The target is a bacterial TrfB transcriptional repressor domain-containing protein: MTEKQFEALAKLIRLRGGVSQEAARLVLVEGRQQVEVAAVLNTTPQAVANVIRRCKTAIELAKTVSDEPDER

The starting antibody Fv, with heavy (HC) and light (LC) chains each numbered sequentially: VH: QVQLVESGPALVKPTQTLTLTCSFSGFSLSTGGVYVSWIRQPPGKALEWLALIEHDDYKFYSSSLKTRLTISKDTSKSQVVLTMTNMDPVDTATYYCAREYYDDDDDPSPFDLWGRGTLVTVSS VL: QPVLTQPPSASGTPGQRVTISCSGSSSNIDLFGASWYQQVPGTAPKLLIYGNNKRPSGVPDRFSGSKSATSASLAISGLQSEDEADYYCAALDLILGNLVVFGGGTKLTVL

The predicted pose of the binder on its target:
Amino acid sequence: MTEKQFEALAKLIRLRGGVSQEAARLVLVEGRQQVEVAAVLNTTPQAVANVIRRCKTAIELAKTVSDEPDER
Amino acid sequence: QVQLVESGPALVKPTQTLTLTCSFSGFSLSTGGVYVSWIRQPPGKALEWLALIEHDDYKFYSSSLKTRLTISKDTSKSQVVLTMTNMDPVDTATYYCAREYYDDDDDPSPFDLWGRGTLVTVSS
Amino acid sequence: QPVLTQPPSASGTPGQRVTISCSGSSSNIDLFGASWYQQVPGTAPKLLIYGNNKRPSGVPDRFSGSKSATSASLAISGLQSEDEADYYCAALDLILGNLVVFGGGTKLTVL
């Protein structure tokens, strides 16, 4: 996804610029592997997997709702 | 030391506009990751979230009440103001303001600090 | 109808373990987790649990929380008479525009 798409997604799920947001950006925007991202950011593979799962769940819910979510 | 205090009228007549002020101390709305919400509780009933505002002036309203609610802030006065139009006896409740504050973005925003609440009665 | 479903009441005797459930959905508890609030009658709510299972400073460790998919649970071990209160779960909800949603509350009686 693009940087702008990611910024909107991060806002929708209340990511606030911490490790979880950067982990999600590295995976979803830059296409890096979750295990690599966990090591680089000194976090766990489980934490990276969880934020990616949250992102994917939010994307699926947004597709079900109209293309105008209440908060982009 | 960190606190919020609600103020406003104890009695409002039907159709009138309610204005509530949340005055807080020991923290600032200019800090990222800080939100202030209004939540109400009718006597003997459950909590109901009304609105929130953050430092970037982002505002969210309860979908069922959004046409009646306006939230605003004055960061320099450490105040958040809620206005609710067309009051009705069913709007009788204790009104709370509450803070969401944390430095970890993995956890959804908890209401970690609440005001004592102010009872608003809507009656003829 | 509350978005999050809690049992309207629960009870236990001193020393017992009591659990309170909170049923939500993929748009709230699954995405954002849950928080729990204790309200002693006549007082403001107090945060007990945030981030599903984290306790703020000053909350005894006999209070614990958990989450499984779309549901959350509050557990109180070593039940004490001062635990008699109303308990509310809360979460953000993506479908309702990131609205904060509360459960209907559970009145806990200590017998």

Every structure and every effect on binding described here is predicted by computation, not measured.

How would binding shift if the binder took on LC S27L, D30E and L92Y? It is predicted to weaken, so the starting design remains the baseline. In CDR-L1, S27 grazes target L61, while D30 holds target R53 by a salt bridge and a backbone hydrogen bond. In CDR-L3, L92 rests against target R14. Glutamate keeps the charge with a longer reach, but this candidate has no reliable pose, and we cannot single out a cause.

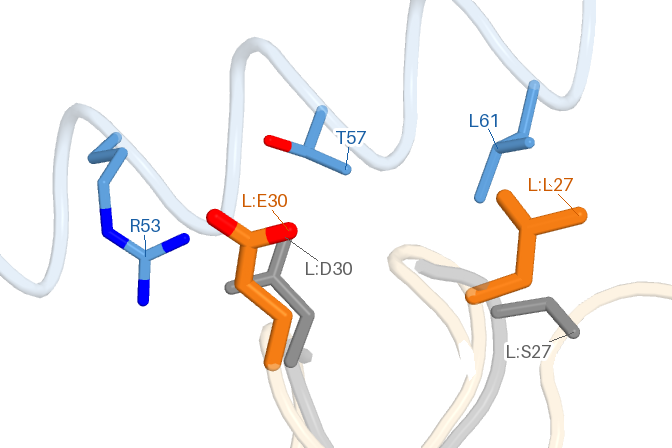
LC D30E and S27L are overlaid on the earlier pose near target R53, T57 and L61, with old side chains gray, new ones orange and target residues blue. Here and below, any dashes link polar atoms that lie close in one sampled model; the discussion ignores those that don't recur across predictions.

Could you say whether HC F60S and S109I with LC I95E make a favourable change? No, the prediction is unfavourable, and the docking is uncertain. F60 has no lasting contact to lose. However, isoleucine cannot reproduce the hydrogen bond from CDR-H3's S109 to target R16, and glutamate puts a charge where I95 meets the hydrophobic target L61. Either might contribute.

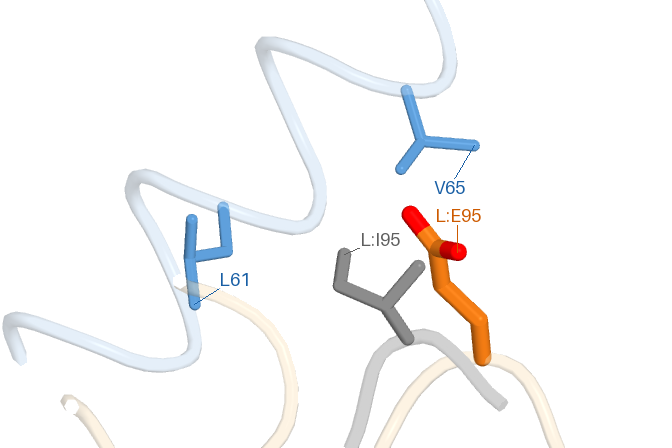
LC I95E is shown with target L61 and V65.

What happens when the binder carries LC S26H, L92D and G97Y? Predicted binding stays about level, and the baseline stands. Position 26 still only brushes target T57 and L61, and position 97 stays clear of the target. D92 keeps leucine's contact with target R14 and adds a salt bridge, while LC F32 also reaches R14. HC D105 loses its hydrogen bond to the target R16 backbone, perhaps offsetting those gains.

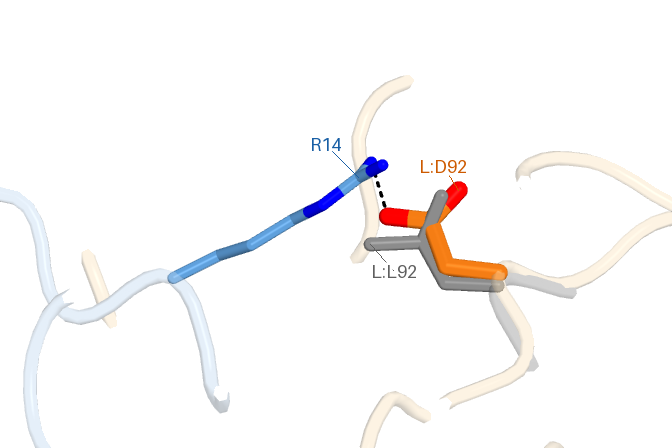
LC L92D is shown with target R14.

Would HC S109L with LC L94D and N98E help or hurt? Hurt, according to the prediction, which finds no dependable pose. L94 normally nestles among target L12, A58 and L61, a nonpolar patch where aspartate would plausibly be costly. Yet S109's hydrogen bond to target R16 is sacrificed too, so the blame is unresolved. N98 has no steady contact in the baseline.

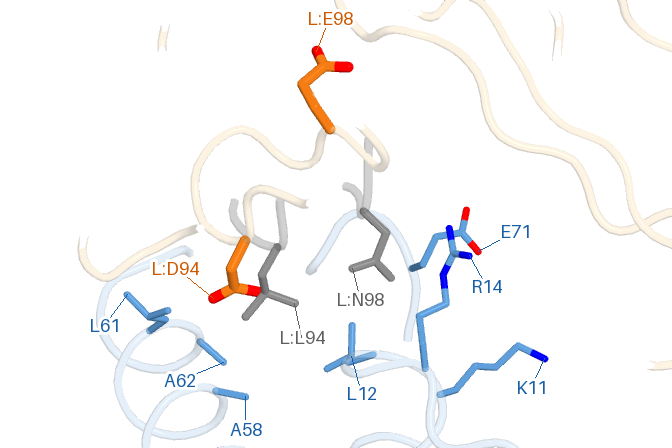
LC L94D and N98E are overlaid on the earlier pose near target residues including L12, R14, A58 and L61.

Are HC E100D with LC D30G and L92E expected to enhance or reduce affinity? They are expected to reduce it, and the binding geometry is unresolved. E100 only skims target R14, and L92 lies against it. Glycine cannot make D30's salt bridge to target R53, a plausible cost, though not one tested alone.

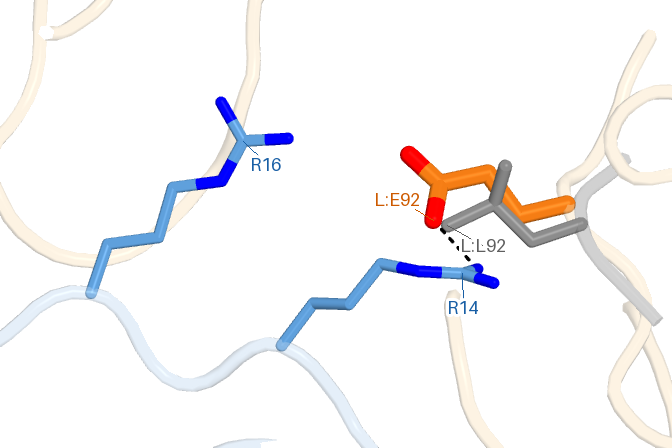
LC L92E is shown with target R14 and R16.

True or false: HC Y58E and E100Q with LC L96K make a weaker binder? False; it is predicted to be stronger, and becomes the baseline. In CDR-H2, Y58's contact with target K11 fades to a light touch with glutamate, although their charges are complementary. Neither Q100 nor K96 steadily meets the target. HC Y35 gains a hydrogen bond to target R14, but LC L92 loosens from R14 and HC D105 loses contacts with target L15 and the R16 backbone. These contacts do not readily explain the gain.

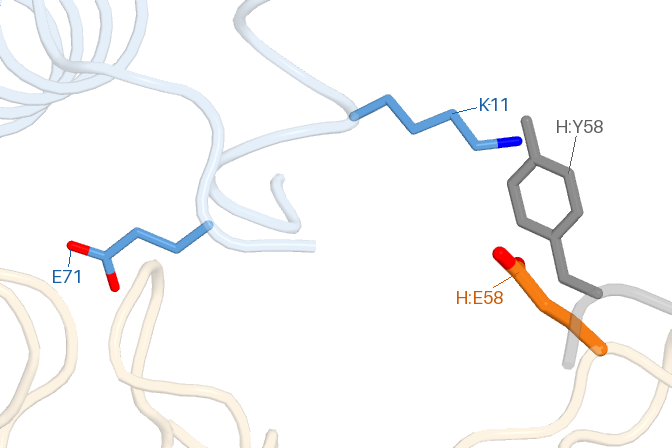
HC Y58E is shown with target K11 and E71.

How would binding shift with HC Y102N and LC L92Y and I95L? It is predicted to strengthen, and all three substitutions join the baseline. In CDR-H3, position 102 trades resting on target R16 for a backbone hydrogen bond to it. Y92 and L95 turn glancing contacts into close ones, with target R14 and with target L61 and V65 respectively. HC D105 also gains a salt bridge to R16, and LC F32 reaches R14. Closer engagement of both arginines may explain the improvement, but no single substitution can claim it.

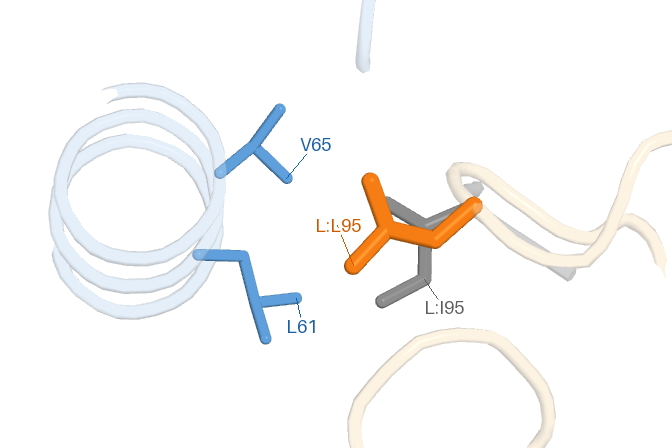
LC I95L is shown with target L61 and V65.

Would you call HC Y35K with LC L31R and L99I favourable? No, they are predicted to be strongly unfavourable, leaving no trustworthy pose. In the baseline, Y35 hydrogen-bonds to target R14, and both it and L99 lie against that arginine. L31 fits against target R54, T57 and A58, with a backbone hydrogen bond to R54. The candidate thus brings positive charges toward two arginines, making repulsion a reasonable suspect.

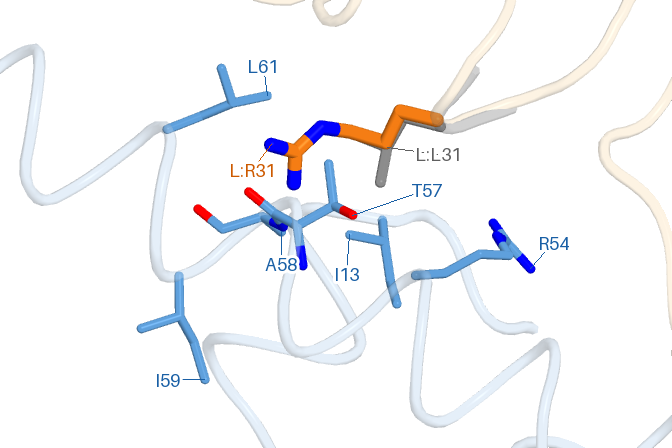
LC L31R is overlaid on the earlier pose near target residues including R54, T57 and A58.

What happens with HC Y35L and LC F32N and Y92R? Predicted binding deteriorates sharply. L35 gives up tyrosine's hold on target R14. N32 swaps contact with target I13 and R14 for a hydrogen bond to target R54. R92 still touches R14, but now sets like charges together. HC D105's salt bridge to target R16 also goes, as do contacts from LC L31 to target A58 and LC L95 to target L61. Dismantling the surroundings of R14 probably matters.

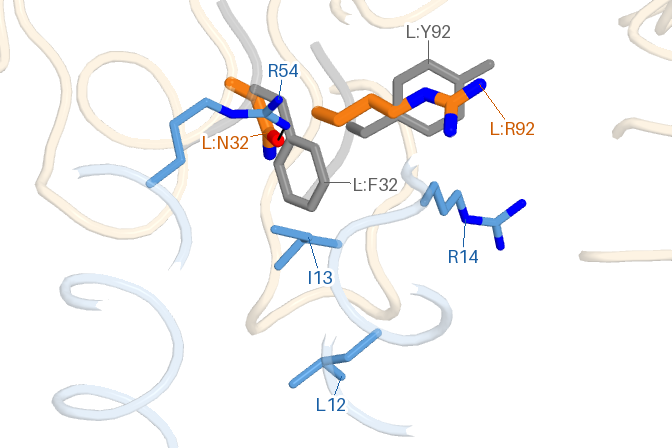
LC F32N and Y92R are shown with target L12, I13, R14 and R54.

Would HC Y35E alone help or hurt? It is predicted to help, and enters the baseline. In CDR-H1, tyrosine's hydrogen bond and close contact with target R14 give way to a salt bridge. With only one substitution, the credit is clear, and pairing opposite charges is the likely reason.

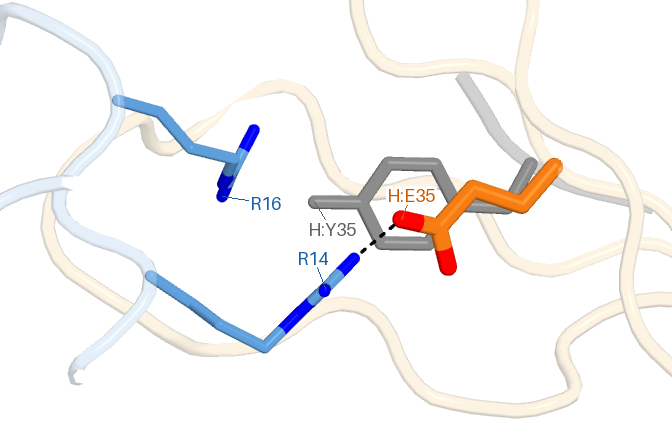
HC Y35E is shown with target R14 and R16.

Is LC L95S expected to enhance or reduce affinity? Neither is expected, so the baseline keeps leucine. The small, polar serine loses contact with target L61 and V65, suggesting that this hydrophobic contact contributes little.

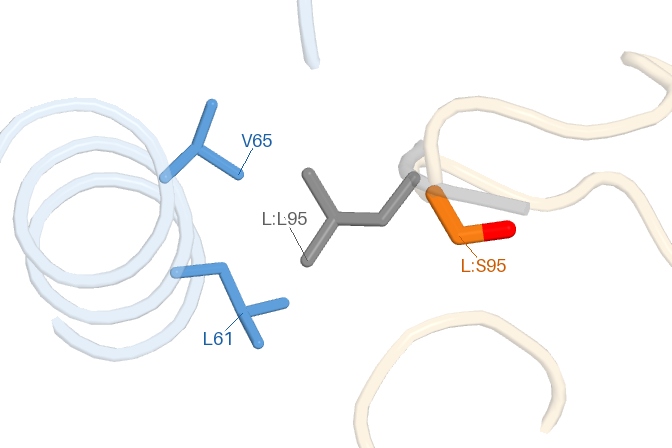
LC L95S is shown with target L61 and V65.

True or false: LC F32L makes a weaker binder? True; it is predicted to be far weaker. Leucine still touches target I13 but loses R14, as does LC L99. HC D105 slips from target R16 toward G18, and HC D106 exchanges a hydrogen bond to the target V19 backbone for one with R54. A new salt bridge from HC D56 to target K11 does not compensate. Hydrophobicity alone seems insufficient: a flat aromatic ring can also support an arginine.

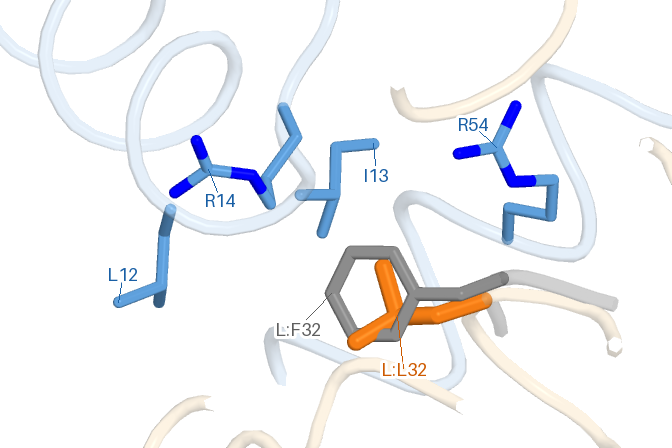
LC F32L is shown with target L12, I13, R14 and R54.

How would binding shift with LC F32D, L95V and L99E? It is predicted to weaken greatly. D32 leaves target I13 and R14 for a salt bridge with R54, V95 keeps only a graze of target V65, and E99 loses R14. Despite scattered new contacts, HC D105 loses its salt bridge to target R16, and HC D106 its bonds to the target V19 and S20 backbone. Losing the ring at position 32 is again a likely contributor.

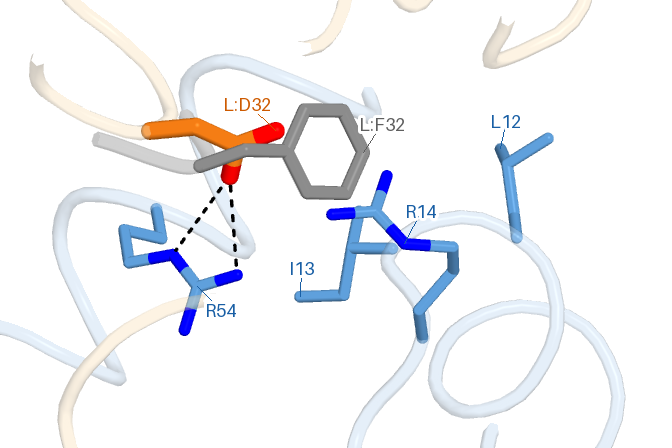
LC F32D is shown with target L12, I13, R14 and R54.

Are HC N102D with LC F32Y and L99P a favourable change? No, they are predicted to be unfavourable. D102 preserves the backbone hydrogen bond to target R16. Y32 keeps target I13 and R14 and adds a hydrogen bond to the target L12 backbone, while LC L31 gains contact with I13. P99, however, scarcely reaches R14. That loss may matter, though the substitutions cannot be separated.

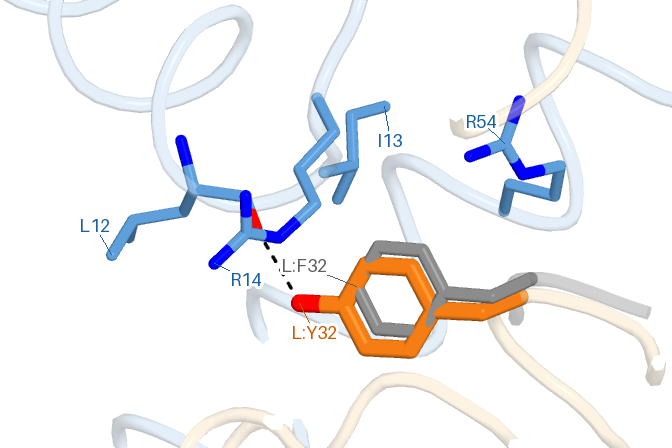
LC F32Y is shown with target L12, I13, R14 and R54.

What happens with HC E35Y and LC F32Y and L99I? Predicted binding deteriorates. Y32 again keeps the ring's contacts and bonds to the target L12 backbone, and LC L31 again meets target I13. But Y35 forfeits the salt bridge to target R14, and both it and I99 only skim that residue. A looser hold on R14 is the likely cost, leaving the effect of Y32 itself unsettled.

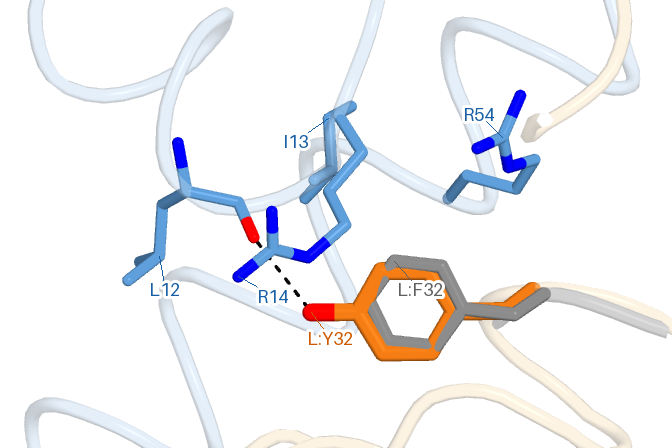
LC F32Y is shown with target L12, I13, R14 and R54.

Would LC L95W help or hurt? Hurt, the prediction says. Tryptophan retains contact with target L61 and V65, but neighbouring LC L94 loses target A58. Since serine is tolerated here, excess bulk may disturb a more useful neighbour.

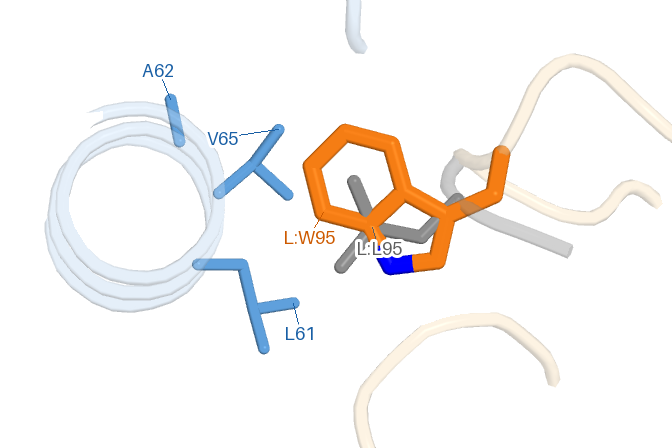
LC L95W is shown with target L61, A62 and V65.

The best design overall carries HC Y35E, Y58E, E100Q and Y102N with LC L92Y, I95L and L96K. It is predicted to bind far better than the start, with moderate confidence in its interface: VH: QVQLVESGPALVKPTQTLTLTCSFSGFSLSTGGVEVSWIRQPPGKALEWLALIEHDDEKFYSSSLKTRLTISKDTSKSQVVLTMTNMDPVDTATYYCARQYNDDDDDPSPFDLWGRGTLVTVSS VL: QPVLTQPPSASGTPGQRVTISCSGSSSNIDLFGASWYQQVPGTAPKLLIYGNNKRPSGVPDRFSGSKSATSASLAISGLQSEDEADYYCAAYDLLKGNLVVFGGGTKLTVL

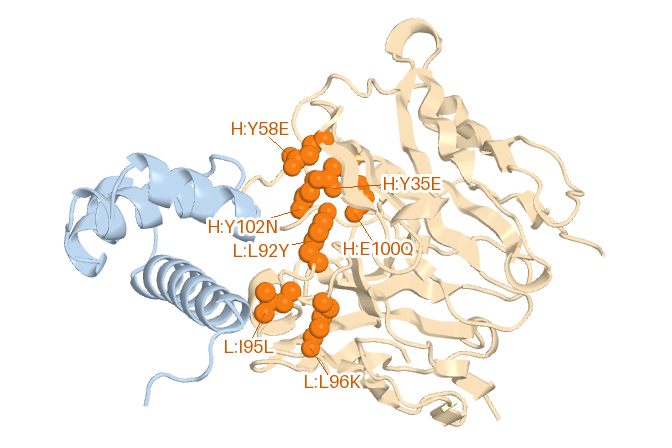
The final complex shows the target in pale blue, the binder in pale orange and side chains changed from the start as orange spheres.

So what does this target want? The predictions favor acidic partners for its basic residues: HC E35 and E54 for R14, HC D105 for R16, HC E58 for K11 and LC D30 for R53. CDR-H3 adds backbone hydrogen bonds to target R16, and HC D106 bonds to target V19 and S20. The clearest preferences, each tested alone, are glutamate over tyrosine at HC 35 and phenylalanine over leucine at LC 32.

The predictions also favor keeping LC Y92 and L99 against target R14, and leucines at LC 31 and 94 against the surface around target A58, though that evidence comes from combined substitutions. LC 95 accepts leucine or serine. They disfavor tryptophan there, loss of the ring at LC 32 and, less conclusively, new positive charges beside the target's arginines or an acid in its nonpolar patch.